# Editing a minibinder against a DUF3805 domain-containing protein

The target is a DUF3805 domain-containing protein from Planctomycetes bacterium Pla133.

Target sequence: MKVPSNDLLEGEEGSWWLSIPPGWSEVSDPDCATIVSEGELGTLQISAAFAPGDVTDADLRDFAQEHIDAGAPTADVVAGDFRGFEIAYDDGEAYWRQWYLRAGSQILFVTYGCPLDAVGVDDAALESALGTLGAVGAH

Starting binder: MSRVEKYLKKVYEIYERLVKTKNKIRKKRKKEEIYFYIFLMRKDPELEPETEEIVEEIEKKVEKIN

Predicted structure:
């Protein structure tokens, strides 16, 4: 799915993109692509890289292994052109949802954090935005 | 510059910002970002032992930041 470019969050060289939900805003960050929810309660951040070869489900689980060992449940997910899994947990300061995704040799590390009293508020926007994830070469 | 050298440079840059970050939520995400690049380096077949030692040192320092 494609959206107008002024509503897109994009990776380097157009490697990936997603639609920014209505009311959310892009914030510049030198480390990763960042959008914040309306009211600035939640933050979605995306980092990406190309591995030397195809990224496997085992690679994604290896990256997430410390969280999995700590007992965070995983849920398989398809997010637009990407696939992988999500974990969610409460770290005592914030609620986190983290997605470990792949498309060919591209890996995405996606995090969402919000205050503990805002859990669930952004769920519909997150599902919609992640459903728009695009990968270069898939279109 | 090799992919490993590029990732190590990113780790140093993120670490410099991490040590100056006071917000706990932002700190945690920067720590996770460093772990992402460490994972990528460890997956790379061209990672050399000297570089792995440096990665281990940085990883230990990052683990101590709260």
């Amino acid at each position: 799915m494609k959206v107008p470019s002024n509503d897109l969050l994009e990776g380097e060289e157009g490697s990936w993109w997603l639609s920014i939900p209505p009311g959310w805003s892009e914030v510049s960050d030198p480390d990763c692509a960042t959008i914040v929810s309306e009211g600035e309660l939640g933050t979605l951040q995306i980092s990406a890289a190309f591995a030397p070869g195809d990224v496997t489900d085992a690679d994604l689980r290896d990256f997430a292994q410390e969280h999995i060992d700590a007992g965070a449940p995983t849920a398989d997910v398809v997010a637009g052109d990407f696939r992988g899994f999500e974990i969610a947990y409460d770290d005592g300061e914030a609620y986190w949802r983290q997605w470990y995704l792949r498309a060919g040799s591209q890996i995405l590390f996606v995090t969402y954090g919000c205050p503990l009293d805002a859990v669930g508020v952004d769920d519909a926007a997150l599902e919609s935005a992640l459903g728009t994830l695009g990968a270069v070469g898939a279109h | 510059m090799s992919r490993v050298e590029k990732y190590l440079k990113k780790v140093y840059e993120i670490y410099e910002r991490l040590v100056k970050t006071k917000n706990k939520i932002r700190k945690k995400r920067k720590k996770e970002e460093i772990y992402f690049y460490i994972f990528l380096m460890r997956k790379d077949p061209e990672l050399e032992p000297e570089t792995e030692e440096i990665v281990e040192e940085i990883e230990k320092k990052v683990e101590k930041i709260n």

All structures and binding changes here come from computation, not measurement.

## 1. R17L/F39W/K43R

Binder R17 and K43 form salt bridges with target D31 and D59, while binder F39 rests against target D59, D62, F63 and I107. The mutant comes out far behind the starting design in the prediction. It docks differently, with W39 and R43 near target E40 and L17 lacking a steady partner. Losing the D31 salt bridge may contribute, but the edits can't be separated. The starting design remains the template.

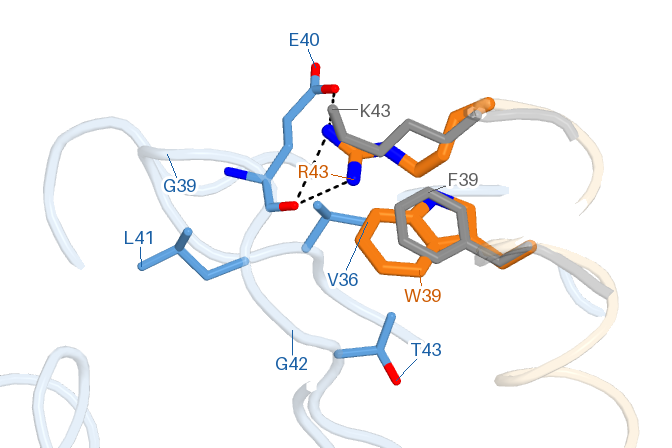
F39W and K43R near target V36, E40 and L41, with the old binder overlaid on the mutant's pose (old side chains gray, new ones orange, target residues blue). In every panel, a dashed line is a polar contact in that particular model; the text counts only contacts that most of the models share.

## 2. K28L/F36Q

Binder K28 hydrogen-bonds to target Y89 and touches D91 and W96. Binder F36 sits among target S47, A48, A49, F63, I107 and F109. Together the edits are predicted to impair binding severely, and no reliable placement emerges. Polar glutamine probably suits that largely hydrophobic patch poorly, and leucine cannot hydrogen-bond to Y89.

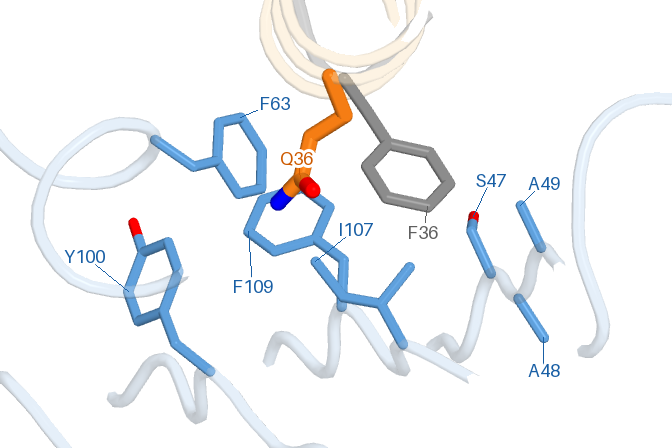
F36Q, superimposed on the template's pose, among target S47, F63, I107 and F109.

## 3. I14L/F39W

Binder I14 touches target D31, and binder F39 lies where target F63 and I107 meet D59 and D62. This pair comes out ahead in the prediction and becomes the template.

L14 still touches D31. W39 keeps the hydrophobic contacts and adds a hydrogen bond to D62. Tryptophan plausibly suits this boundary because it combines a broad ring with an NH donor, although L14 may share the credit. F39W also appeared in mutant 1, so its companions matter.

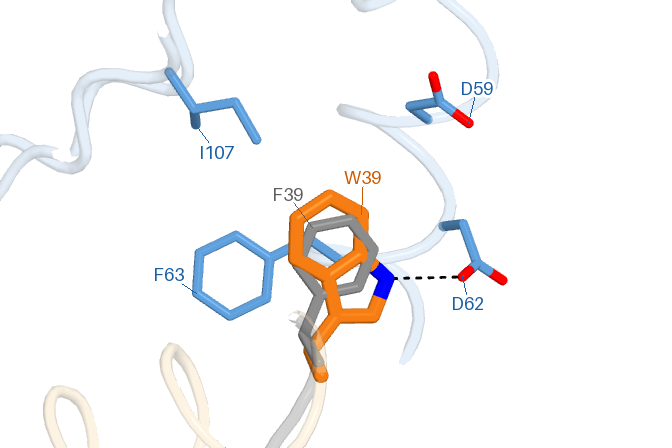
F39W beside target D59, D62, F63 and I107.

## 4. R3Y/K43R/V55S

Binder R3 touches target P52, binder K43 pairs with target D59, and binder V55 has no steady target contact. The combination is predicted to improve binding, so all three edits join the template.

Y3 spreads across target F50, A51 and P52. R43 keeps the salt bridge and adds a hydrogen bond to the target's D54 backbone, while S55 stays off the interface. Binder Y37 also gains a hydrogen bond to target A48's backbone. Tyrosine's flat surface and arginine's extra donors could both help, but neither is tested alone.

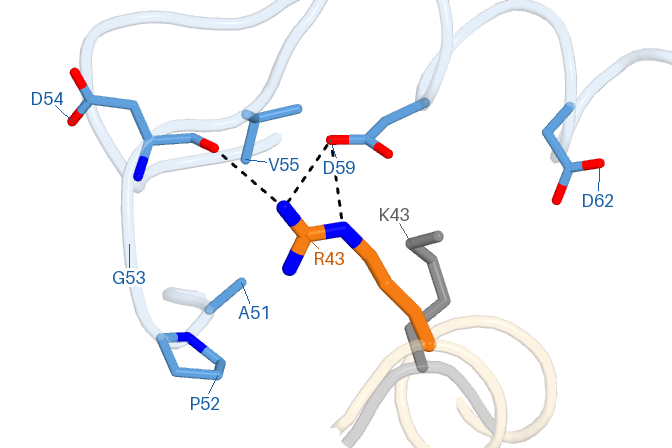
K43R near target D54, V55 and D59.

## 5. I25V/E33K/F36L

Binder I25 leans on target A94 and W96, binder E33 hydrogen-bonds to target S47, and binder F36 covers the hydrophobic patch. The prediction puts this mutant far behind the template.

V25 loses A94, and L36 reaches only F63 and I107. K33 trades the S47 hydrogen bond for one to the target's D31 backbone, and binder R29 loses its S47 bond too. The smaller side chains likely leave the surface underfilled while the polar network loosens.

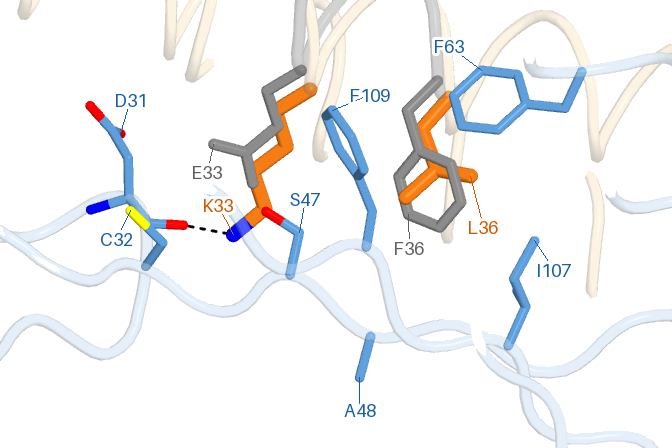
F36L and E33K with target D31, S47, F63 and I107.

## 6. K28L/R29Q

Binder K28 bonds to target Y89. Its neighbor R29 hydrogen-bonds to target S47, T111 and the backbones of Q45 and F109. Predicted binding is heavily impaired.

L28 touches only W96. Q29 finds hydrogen bonds with target T43, Q45 and T111 but gives up S47 and F109. Glutamine is probably too short to span the same site, and the lost Y89 bond may add to the cost.

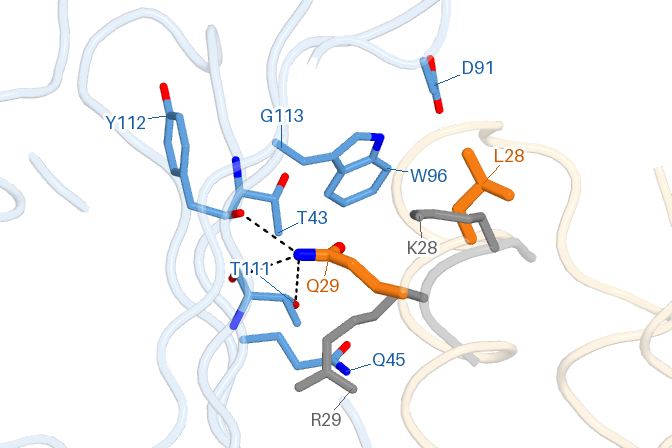
R29Q and K28L near target T43, Q45, W96 and T111.

## 7. Y3R/R17K/E32D

Binder Y3 covers target F50 to P52, binder R17 pairs with target D31, and binder E32 hydrogen-bonds to target H67. The mutant falls far behind in the prediction, with no trustworthy docking to inspect. R17K and E32D both preserve charge while shortening the side chain, so reach may matter, though Y3R also undoes an adopted edit.

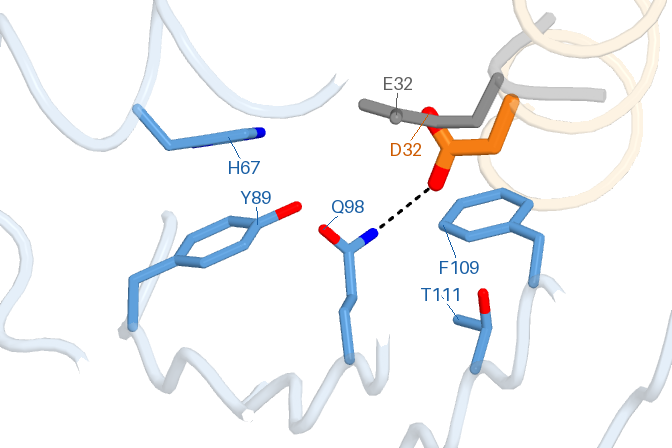
E32D near target H67, Y89 and F109.

## 8. E33K/F36M

Binder E33 bonds to target S47, beside the patch occupied by binder F36. These edits are predicted to impair binding greatly.

K33 again turns to the target's D31 backbone, and M36 touches only S47 and F63. Methionine, like leucine, seems unable to match the ring's coverage. Both were paired with E33K, however, so the charge reversal could be responsible too.

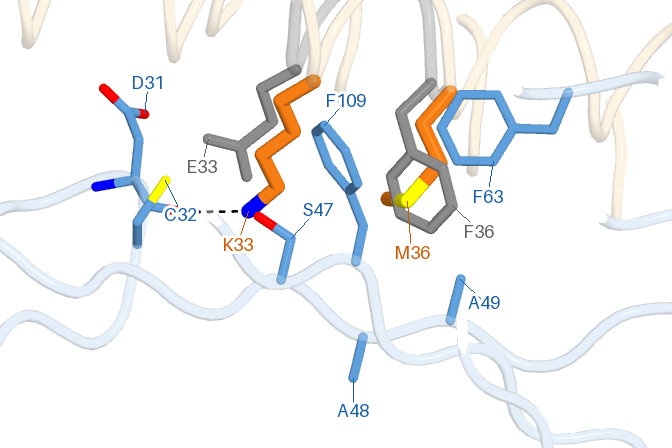
F36M and E33K beside target D31, S47 and F63.

## 9. Y3F/R17L/R29K

Binder Y3 lies along target F50 to P52, binder R17 forms the D31 salt bridge, and binder R29 bonds across the target's strands. The mutant comes out behind in the prediction.

F3 loses F50, and L17 touches P30 and D31 without a salt bridge. K29 preserves arginine's hydrogen-bond partners, which suggests that a long cation can do much of this job. The cost could come from any of the edits.

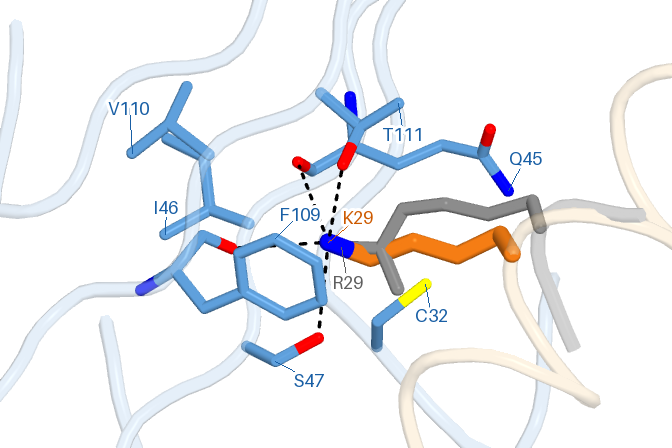
R29K among target Q45, S47, F109 and T111.

## 10. R17V/E33S/P45W

Binder R17 contacts target P30 and D31, binder E33 bonds to target S47, and binder P45, in a loop, only grazes target P52. A large impairment of binding is predicted.

V17 retains just P30, S33 still bonds to S47, and W45 settles against P52. Elsewhere, binder Y3 loses F50 and A51, and binder E32 loses its H67 bond. The tryptophan contact apparently cannot offset these losses and the missing salt bridge.

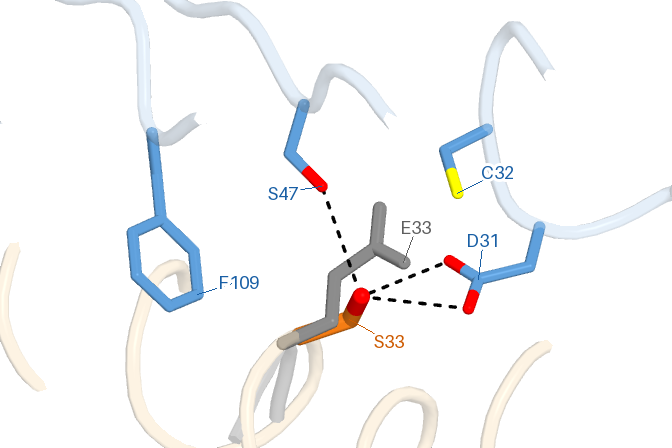
E33S near target D31, C32 and S47.

## 11. K28Y/R29K

Binder K28 engages target Y89 and W96, while binder R29 ties together target Q45, S47, F109 and T111. The prediction places this pair behind the template.

Y28 keeps both the Y89 hydrogen bond and the W96 contact. K29 keeps its bonds except the one to Q45's backbone, and binder I25 slips off target A94, as in mutant 9. Retaining most of the polar network may explain why the drop is milder than in mutant 6.

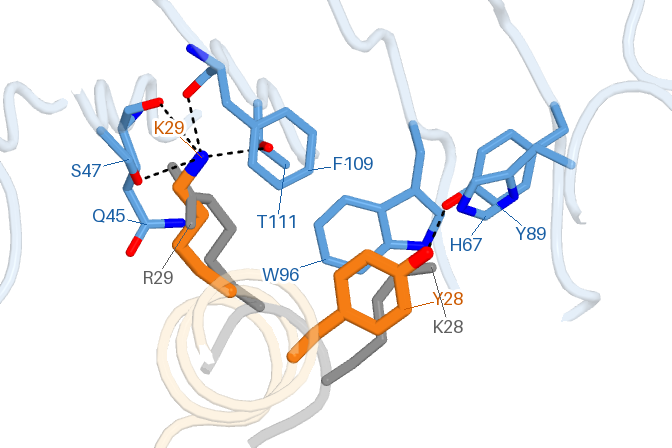
R29K and K28Y with target S47, Y89, W96 and T111.

## 12. K10F/K28F/F36N

Binder K10 forms a salt bridge with target E12, binder K28 bonds to target Y89, and binder F36 spans the patch around target F63. The edits are predicted to impair binding drastically, and the binder's position becomes uncertain. Phenylalanine can make neither polar interaction, and asparagine is small and polar for that patch, so each is a plausible cause.

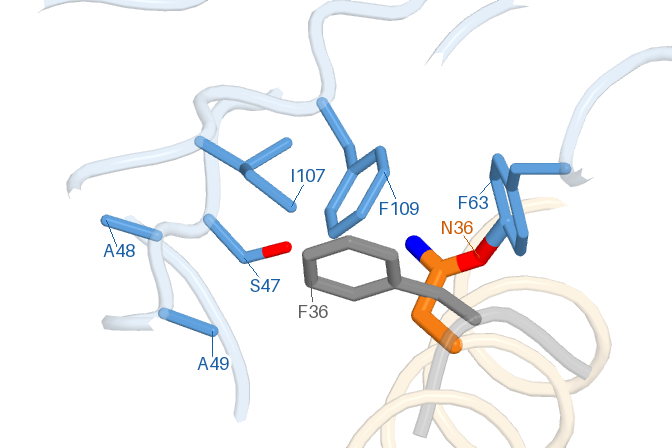
F36N among target S47, F63, I107 and F109.

## 13. Y3R/R17V/R29E

Binder Y3, R17 and R29 meet the target around P52, D31 and T111, respectively. In the prediction, the mutant trails far behind and adopts another pose.

R3 and V17 have no steady partners, and E29 moves to target H67, Q98 and F109. Glutamate cannot donate hydrogen bonds to backbone carbonyls as arginine can, which may help explain the move.

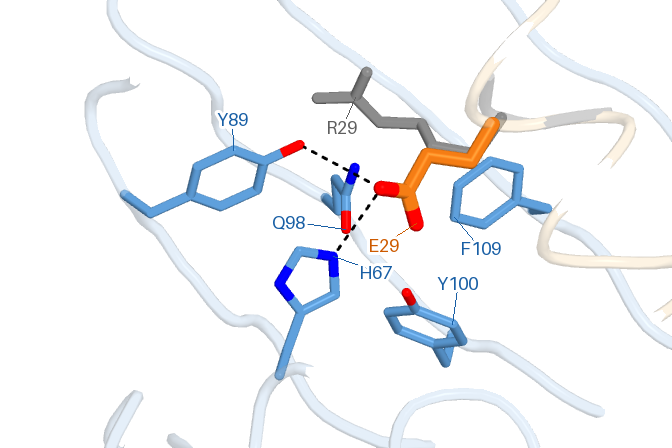
R29E near target H67, Q98 and F109, with the old binder overlaid on the mutant's pose.

## 14. W39R/R43Y

Binder W39 contacts target F63 and I107 and bonds to D62, while binder R43 engages target D54 and D59. This mutant is predicted to impair binding.

R39 touches only F63 and forms no salt bridge despite the nearby acids. Y43 reaches A51 and P52 and hydrogen-bonds to D59, but loses the charge pairing and the D54 bond. The site seems to prefer the ring at 39 and the cation at 43.

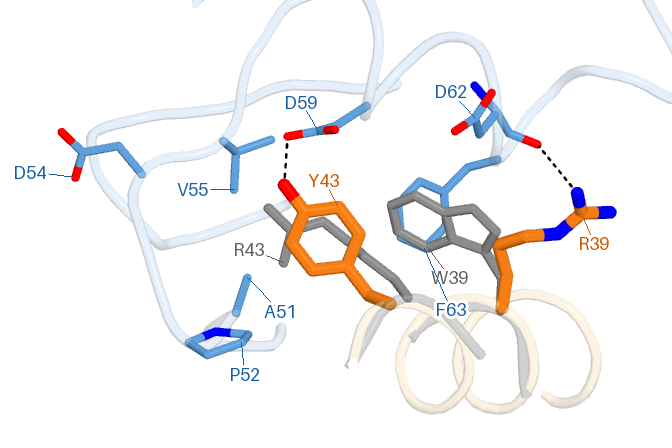
R43Y and W39R near target P52, D59, D62 and F63.

## 15. E32D/E33Q/Y35F

Binder E32 and E33 hydrogen-bond to target H67 and S47, and binder Y35 just brushes target F63. The mutant ends up behind in the prediction.

D32 still touches F109 but loses H67, probably because it is shorter. Q33 keeps its S47 bond and F35 remains peripheral. Binder R29 also loses its bonds to S47 and the Q45 backbone, so even conservative edits appear to unsettle their neighbors.

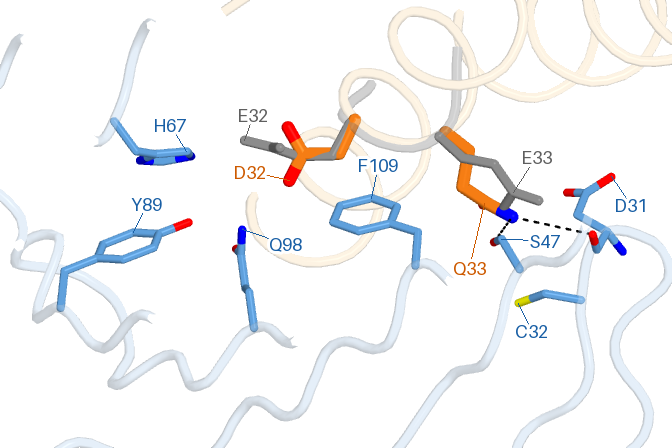
E32D and E33Q with target S47, H67 and F109.

## 16. R29L/W39H

Binder R29 bonds to the target strands around S47 and T111, and binder W39 sits by target D62 and F63. The prediction leaves this mutant far behind, in a different pose.

L29 lands on target Y100 and F109, and H39 bonds to target D29. Leucine has no side-chain donors and histidine offers less hydrophobic surface, so both original anchors are probably weakened.

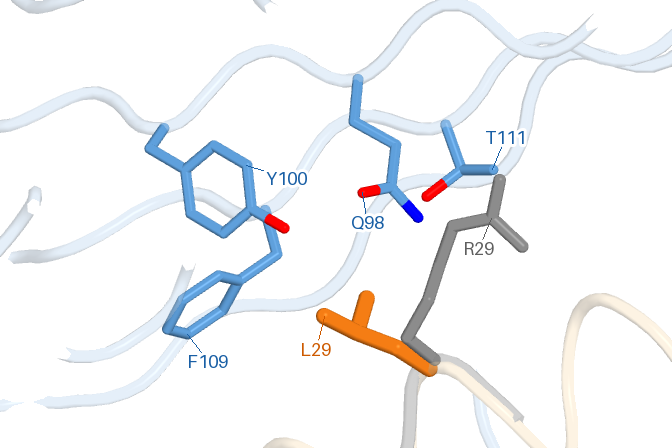
R29L near target Y100, F109 and T111, with the old binder overlaid on the mutant's pose.

## What this target wants from a binder

The best design is mutant 4, which carries R3Y/I14L/F39W/K43R/V55S. It comes out ahead of the start, and its interface is predicted with confidence.

Final binder: MSYVEKYLKKVYELYERLVKTKNKIRKKRKKEEIYFYIWLMRRDPELEPETEEISEEIEKKVEKIN

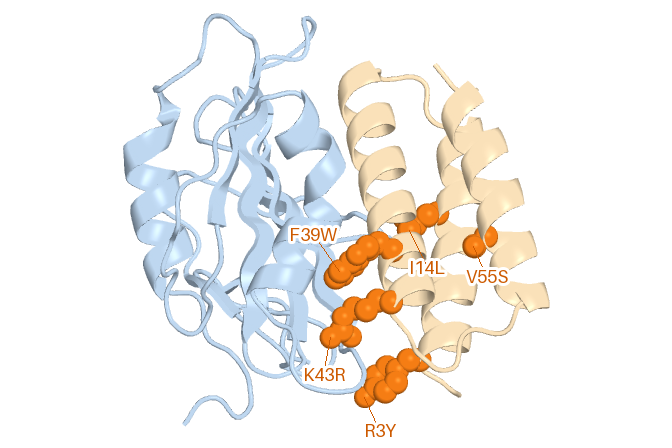
The final complex, with the target pale blue, the binder pale orange and side chains that differ from the start as orange spheres.

Every mutant combines edits, so preferences at single positions are inferences. The predictions favor an interface carried by the binder's second helix, with F36 covering target A49, F63, I107 and F109, and W39 joining the hydrophobic surface to D62. Binder position 29 favors a long, positive hydrogen-bond donor, preferably arginine, for target Q45, S47, F109 and T111. Around it, binder I25 meets A94 and W96, K28 bonds to Y89, E32 to H67 and E33 to S47.

At the edges, the predictions favor binder R17 against target D31, R43 against D54 and D59, and Y3 along F50 to P52. They argue against smaller or polar residues at binder position 36, neutral or acidic ones at 29, purely hydrophobic ones at 17 or 28, lysine at 33, and shortening E32.